Side-chain substitutions in a minibinder against a Chloroflexota cupin

The target is a cupin from Chloroflexota, and the chain shown may be one domain of the protein.

Target sequence: MENETIEIKKFTGEGYQPLVTFGEWRVAALRHSEEAQRNGISRLDRHMATDEVFILTQGKAVLFLGGNAAEIGEIQPVVMKLNDIYNVKQGTWHASLVSQDAHIIIVENDNTSKENTESAALTDIQKHTIQTITQAFWADK

Starting binder, a helical minibinder of 81 residues: SYLAQAKNILRQAYKQDEEFFLAVLAVIIREYIQALRESPSEELIEEVRQLKEFAKENYGITEEEFEEIAKKEAEEEFFEQ

Modelled complex:
């Protein structure tokens, strides 16, 4: 139901979708995408003009962080807990791995775009770290 | 080296919780088993010995516990491309 007094958004698709925007902020949903996750994580991104809040409301997820230096540093996994608030700070290299049934709410500035987002390839060592953790993550029930 | 990376991964996993640490240790052991099956080497064997000692000294994983994990991972079906 949407009208002049309330906006109600649902997302049942895959991947990232902005749902509500107002002023400088937006709320998005993130779901699993088989295409996006099929080949594993090979790059990290960092947003230079926003923090990015992640809230896991269903399923399982891990955030991979690569520090905030010009180059991606050591990989730090953060295994998300339901309903905790994870604020990835501006300029932090990151990627997420989500289960097929994961529901994630994201809050960030609406001006986030390719112009203020940096992307970098992982080294073979960094990819291996992520692969090892990913395998363990799926094995841990 | 592979061993240095394995130690760092285990330190990061331990910060999460013990169950996750054990899951990561199991995957690392499986990786060593697979590598030894593909290309046996004295270097890899020595790295496994050092990994076992590292896990014992820093996280209290007994040699018996380590060998139980290794046996399970050697028997576990695993598909890799």
């Amino acid at each position: 139901m949407e009208n002049e007094t309330i906006e109600i958004k649902k997302f049942t698709g895959e991947g990232y979708q902005p749902l509500v925007t107002f002023g400088e902020w937006r709320v998005a949903a993130l779901r699993h995408s088989e295409e996006a996750q099929r080949n594993g994580i090979s790059r990290l991104d960092r947003h230079m003009a926003t923090d990015e809040v992640f809230i896991l409301t269903q399923g399982k997820a891990v955030l991979f962080l690569g520090g905030n230096a010009a180059e991606i540093g050591e990989i730090q996994p953060v295994v998300m807990k339901l309903n905790d608030i994870y604020n990835v700070k501006q300029g932090t290299w990151h990627a997420s791995l989500v289960s097929q049934d994961a529901h994630i709410i994201i809050v960030e500035n609406d001006n986030t775009s390719k112009e203020n987002t940096e992307s970098a390839a992982l080294t073979d060592i960094q990819k291996h770290t992520i692969q090892t953790i990913t395998q363990a993550f799926w094995a841990d029930k | 080296s592979y061993l240095a990376q394995a130690k760092n991964i285990l330190r990061q996993a331990y910060k999460q919780d013990e169950e996750f640490f054990l899951a990561v240790l199991a995957v690392i052991i499986r990786e060593y088993i697979q590598a030894l099956r593909e290309s046996p080497s004295e270097e890899l064997i020595e790295e496994v010995r050092q990994l076992k000692e590292f896990a014992k000294e820093n996280y209290g994983i007994t040699e018996e516990e380590f060998e139980e994990i290794a046996k399970k991972e050697a028997e576990e079906e695993f598909f890799e491309q």

The target's site joins a helical stretch, from Ile125 to Ala139, with a strand, from Gln76 to Val79, and the loop residues Glu74, Ile75 and Asp140. The binder faces it with its first two helices. Each design is made from the best so far, the incumbent, and compared with it. All structures and binding changes are computed predictions, not laboratory measurements.

1. Changing binder phenylalanine 20 to leucine, alanine 23 to asparagine and tyrosine 59 to phenylalanine leaves predicted affinity about the same. The smaller Leu20 keeps the target's Ala136 and Phe137 but loses Val79 and Ile133. Asn23 adds a hydrogen bond to the Ala136 backbone and reaches Ala139, while binder Glu31 loses its bond to Thr132. Position 59 makes no steady contact. Gains and losses may cancel, and the starting binder remains the incumbent.

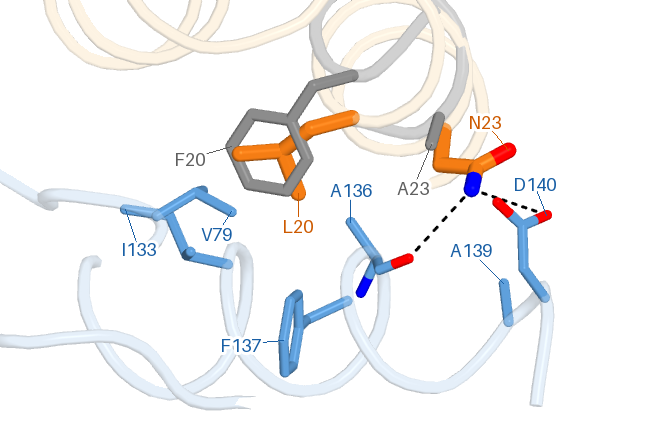
Phenylalanine 20 to leucine and alanine 23 to asparagine near target Ile133, Ala136 and Phe137, with old side chains gray, new ones orange and target residues blue. These views use one predicted model apiece and draw its polar contacts as dashes; the discussion ignores those that don't recur across predictions.

2. Substituting glutamine 12 to leucine, phenylalanine 20 to leucine and valine 24 to threonine is expected to enhance affinity. Leu12 lies against the target's Pro77, as glutamine did, and plausibly suits that nonpolar ring better. Leu20 covers Ile133, Ala136 and Phe137 but not Val79, and Thr24 only grazes the target helix. Binder Arg11 gains a salt bridge with Glu74, although Gln5 loses some contact. No substitution can be credited alone, and all three pass into the new incumbent.

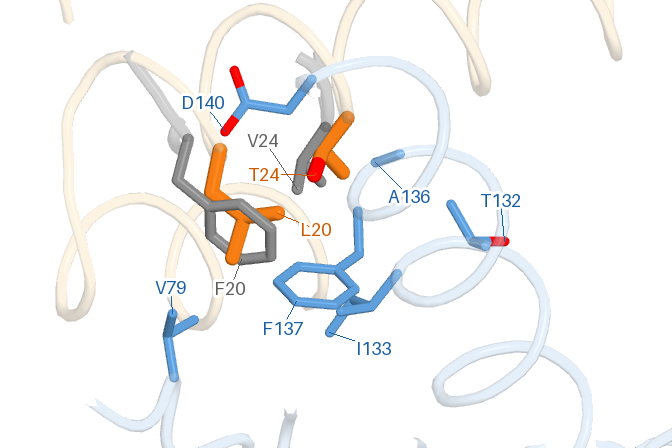
Phenylalanine 20 to leucine and valine 24 to threonine beside target Thr132, Ile133, Ala136 and Phe137.

3. With glutamine 5 to asparagine and leucine 20 to phenylalanine, predicted affinity is lower. The shorter Asn5 hydrogen-bonds to the target's His128 and Thr129 but no longer rests on Ile125. Phe20 adds contact with Asp140, while binder Gln16 stops packing against Pro77 and Val78. Lost nonpolar contact may outweigh the additions, and the incumbent stands.

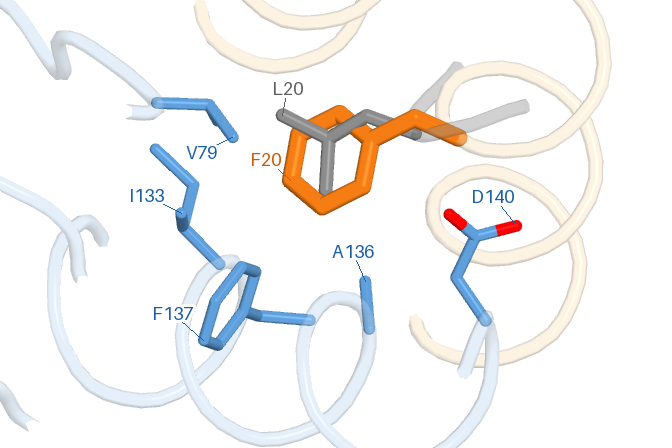
Leucine 20 to phenylalanine among target Ile133, Ala136, Phe137 and Asp140.

4. The design with leucine 12 to methionine and glutamate 31 to arginine underperforms in silico. Met12 leaves the target's Pro77 for Glu74 and Thr129. Arg31 keeps a hydrogen bond to Thr132 but trades His128 for Gln135. The binder also loses the Arg11 salt bridge and the packing of Tyr2 on His128 and Gln5 on Ile125. Either substitution could have unsettled the first helix, and neither is kept.

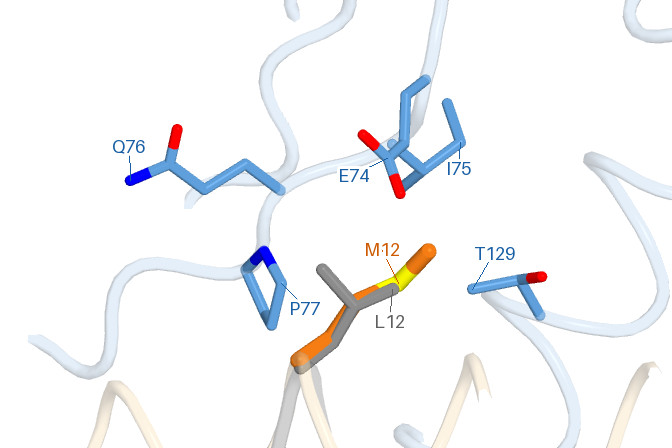
Leucine 12 to methionine near target Glu74, Pro77 and Thr129.

5. Asparagine 8 to tyrosine, leucine 12 to phenylalanine and valine 27 to tyrosine together bring a large predicted loss. In the incumbent, Asn8 bonds to the target's Glu74, Leu12 meets Pro77, and Val27 sits against Thr132, Gln135 and Ala136. The new complex cannot be modelled reliably, so crowding by the aromatic rings is only a possible explanation.

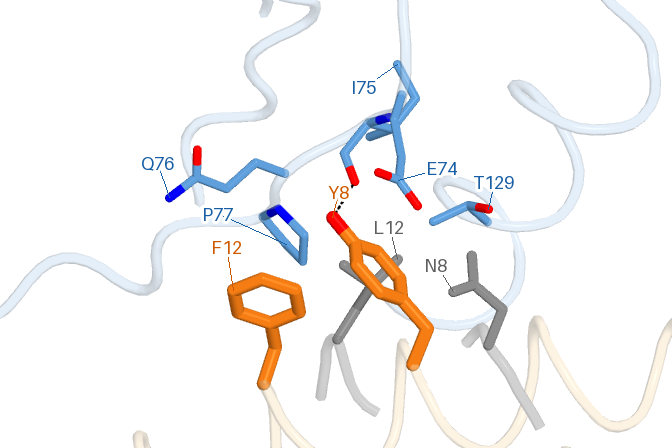
Leucine 12 to phenylalanine and asparagine 8 to tyrosine, with target Glu74, Gln76 and Pro77.

6. For leucine 12 to tyrosine with glutamine 16 to tyrosine, the predicted effect is strongly negative. The incumbent's Gln16 hydrogen-bonds to the target backbone at Pro77 and Val79, a job suited to an amide, which both donates and accepts. Tyrosine is unlikely to reproduce that geometry, and a second ring at position 12 may crowd the strand. No trustworthy binding arrangement emerges to confirm this.

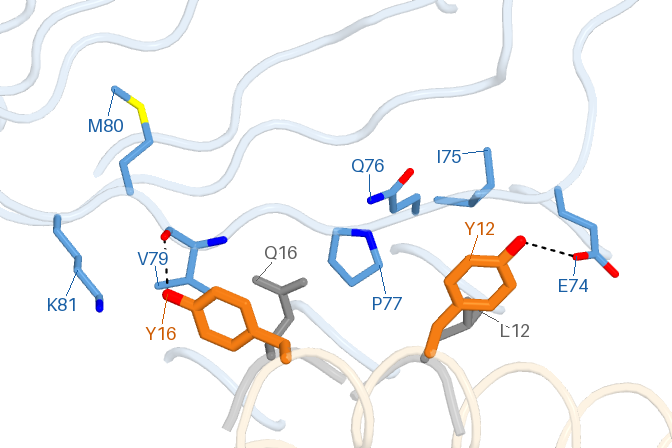
Leucine 12 to tyrosine and glutamine 16 to tyrosine along target Gln76, Pro77 and Val79.

7. Combining tyrosine 2 to phenylalanine, leucine 20 to phenylalanine and alanine 23 to arginine is expected to reduce affinity. Phe2 still meets the target's His128, Phe20 regains Val79, and Arg23 forms a salt bridge with Asp140. However, binder Gln5 loses Ile125 and Gln16 loses its packing on Pro77 and Val78. Design 3 shares these losses and Phe20, hinting that the ring shifts the binder unfavorably. The incumbent is retained.

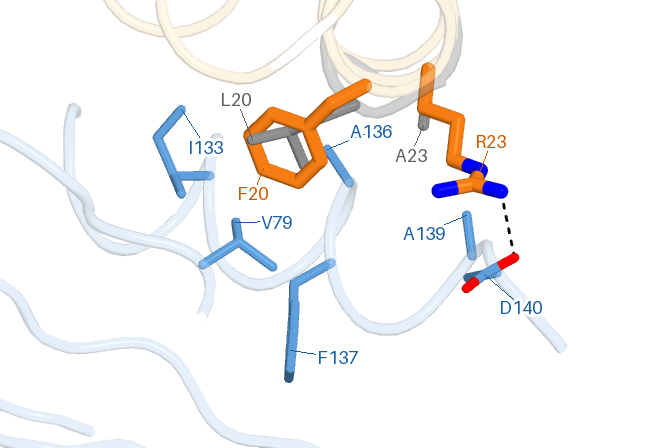
Leucine 20 to phenylalanine and alanine 23 to arginine near target Val79, Ala136, Phe137 and Asp140.

8. Predicted affinity is far lower after glutamine 5 to isoleucine, glutamate 19 to lysine and valine 27 to asparagine. Lys19 could in principle complement the target's Asp140, but Ile5 cannot hydrogen-bond to His128, and Asn27 puts a polar group where valine covered Thr132, Gln135 and Ala136. The binder's placement is too uncertain to tell which matters.

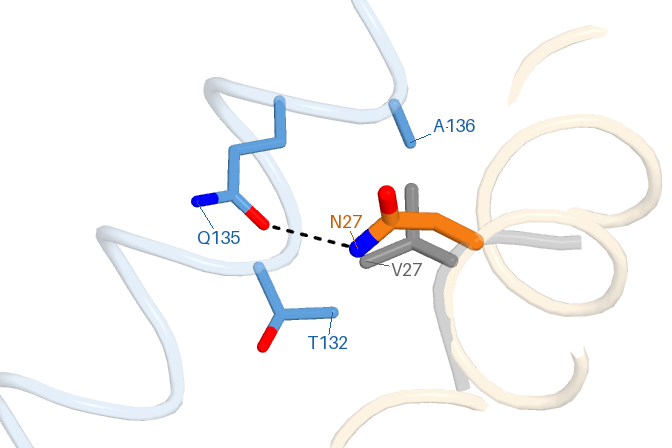
Valine 27 to asparagine facing target Thr132, Gln135 and Ala136.

9. Pairing isoleucine 9 to tryptophan with glutamate 19 to glutamine underperforms badly in silico. Ile9 sits against the target's Thr129, Thr132 and Ile133. Trp9 gains His128 and a hydrogen bond to Thr129 but abandons Ile133, and binder Gln5 loses its bond to His128. Gln19 removes a like-charge pairing with Asp140, which should be harmless, so the bulky indole is the likelier cause.

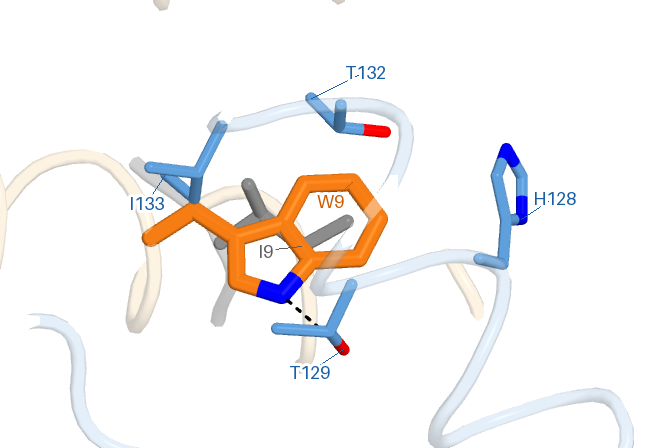
Isoleucine 9 to tryptophan beside target His128, Thr129, Thr132 and Ile133.

10. The predicted effect of alanine 23 to asparagine, isoleucine 28 to threonine and arginine 49 to lysine is roughly neutral. Asn23 again bonds to the target's Ala136 backbone, adding contact with Ala139 and Lys141, and binder Glu19 is no longer near Asp140. Position 28 loses a marginal touch on Thr132, and position 49 has no steady contact. The contacts do not explain the lack of gain, and design 2 remains the incumbent.

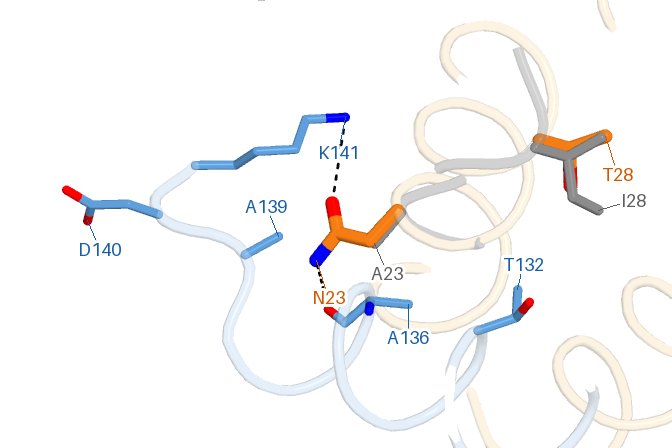
Alanine 23 to asparagine and isoleucine 28 to threonine, with target Thr132, Ala136, Ala139 and Lys141.

11. A predicted loss follows tyrosine 2 to phenylalanine, isoleucine 9 to threonine and glutamate 19 to valine. Phe2 stays on the target's His128, and Val19 meets Asp140 without charge repulsion. Thr9, smaller and more polar than isoleucine, loses Thr129, and binder Asn8 loses its bond to Glu74. With design 9, this suggests that isoleucine fits position 9 closely, though neither design isolates it.

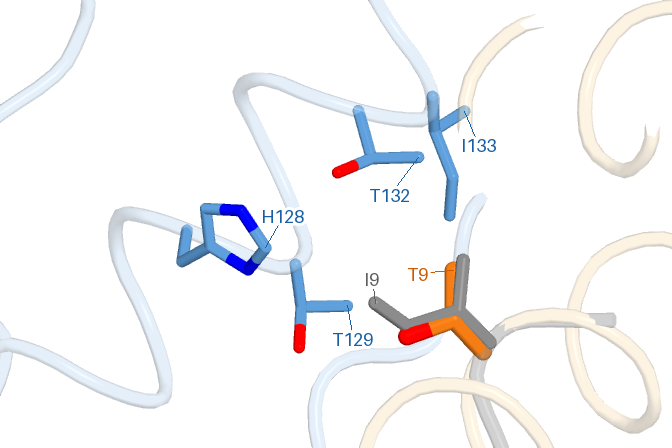
Isoleucine 9 to threonine beside target Thr129, Thr132 and Ile133.

12. Changing leucine 12 to tryptophan and leucine 20 to arginine is expected to reduce affinity sharply. The complex has no dependable model. Tryptophan may be too large beside the target's Pro77, and arginine would bring a charge onto the nonpolar patch of Ile133, Ala136 and Phe137. Both leucines stay.

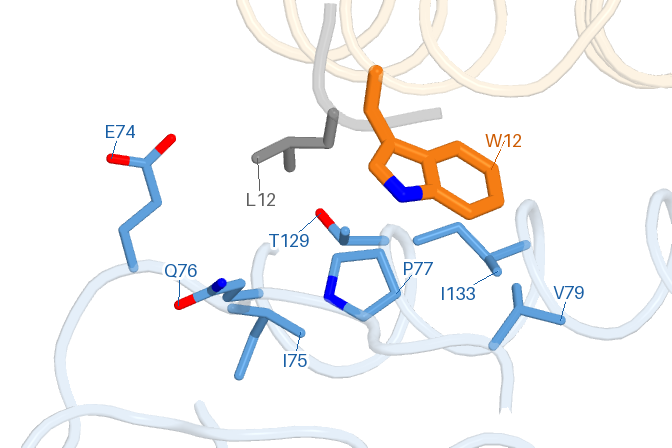
Leucine 12 to tryptophan near target Glu74, Pro77 and Val79.

13. With glutamine 5 to histidine and alanine 23 to asparagine, predicted affinity is higher. His5 preserves glutamine's contact with the target's Ile125 and its hydrogen bond to His128, and also lays its ring against His128. Asn23 adds the Ala136 backbone bond and contact with Ala139. Since Asn23 brought no net gain in designs 1 and 10, histidine may contribute more, but it is not tested alone. This design becomes the incumbent.

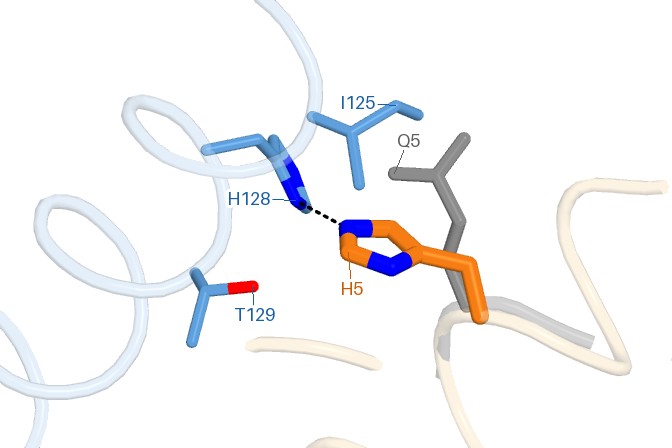
Glutamine 5 to histidine next to target Ile125, His128 and Thr129.

14. Isoleucine 33 to alanine, lysine 56 to tyrosine and glutamate 63 to proline leave predicted affinity essentially unchanged. These binder positions, in the second, third and fourth helices, make no steady target contact before or after, which probably explains the indifference. None is carried forward.

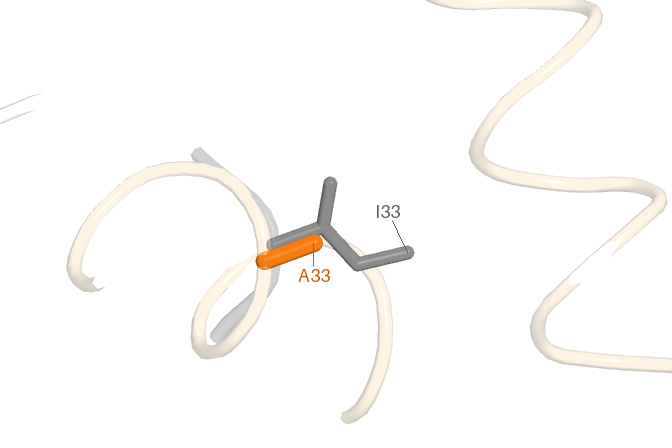
Isoleucine 33 to alanine, with no target residue near enough to draw.

15. Asparagine 8 to glutamine, isoleucine 28 to arginine and glutamate 31 to aspartate produce a large predicted loss. Gln8 keeps the bond to the target's Glu74. The shorter Asp31 loses glutamate's hydrogen bond to His128, while Arg28 bonds to that histidine and lies on Thr132. Binder Tyr2 also loses His128, so a disturbed arrangement around this residue may be responsible.

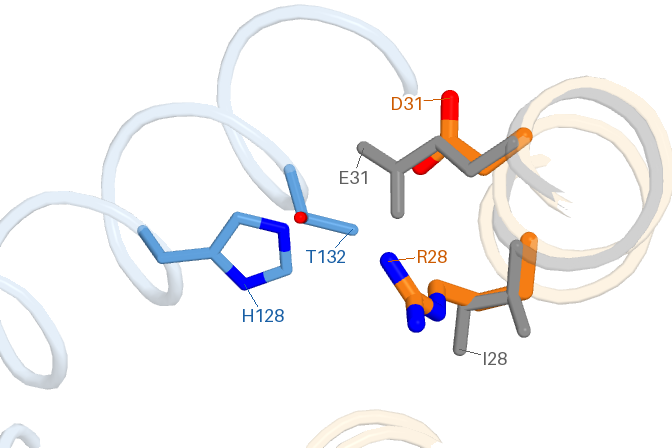
Isoleucine 28 to arginine and glutamate 31 to aspartate near target His128 and Thr132.

16. The design with tyrosine 14 to alanine, leucine 36 to isoleucine and glutamate 76 to arginine performs much like the incumbent in silico. None of these binder residues touches the target steadily in either form, consistent with the neutral result. The incumbent is unchanged.

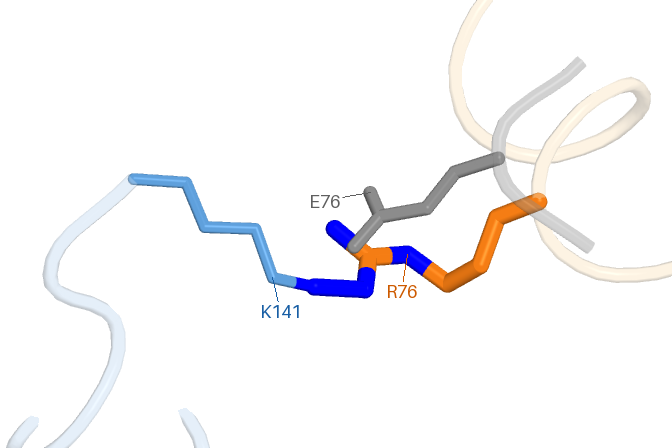
Binder glutamate 76 to arginine, shown with target Lys141.

The best overall is design 13, which carries His5, Leu12, Leu20, Asn23 and Thr24. Its predicted affinity is far higher than that of the starting binder, and its interface is modelled with confidence.

Final binder sequence: SYLAHAKNILRLAYKQDEELFLNTLAVIIREYIQALRESPSEELIEEVRQLKEFAKENYGITEEEFEEIAKKEAEEEFFEQ

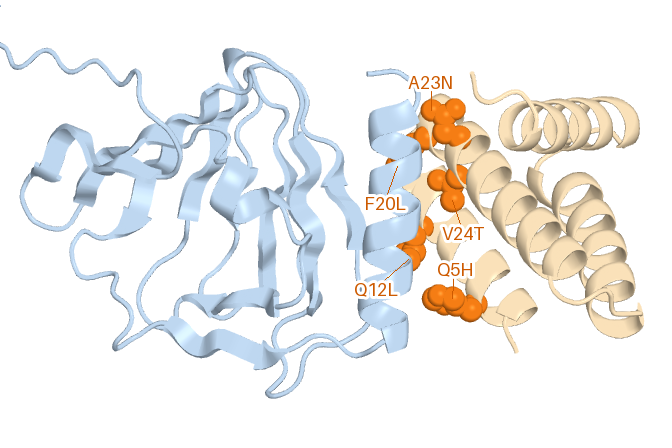
The final complex, with the target pale blue, the binder pale orange and side chains that differ from the start as orange spheres.

For this target, the predictions favor medium-sized aliphatic side chains at the center of the interface: binder Ile9 on Thr129, Thr132 and Ile133, Leu12 on Pro77, Leu20 on Ile133, Ala136 and Phe137, and Val27 on Thr132, Gln135 and Ala136. Around these they favor polar groups of suitable reach. Binder Gln16 bonds to the strand backbone, Asn23 to the Ala136 backbone, Asn8 to Glu74 and Arg30 to Gln135. The target's His128 is met by the rings of Tyr2 and His5 and by hydrogen bonds from His5 and Glu31.

Because substitutions come in groups, the cautions are inferences. The predictions disfavor aromatic bulk at binder positions 9, 12, 16 and 27, phenylalanine or arginine in place of Leu20, polar replacements for Ile9 or Val27, and shorter side chains at 5 and 31. Removing the acidic Glu19 from beside the target's Asp140 rescues none of the designs that include that change, and substitutions away from the interface offer no predicted gain.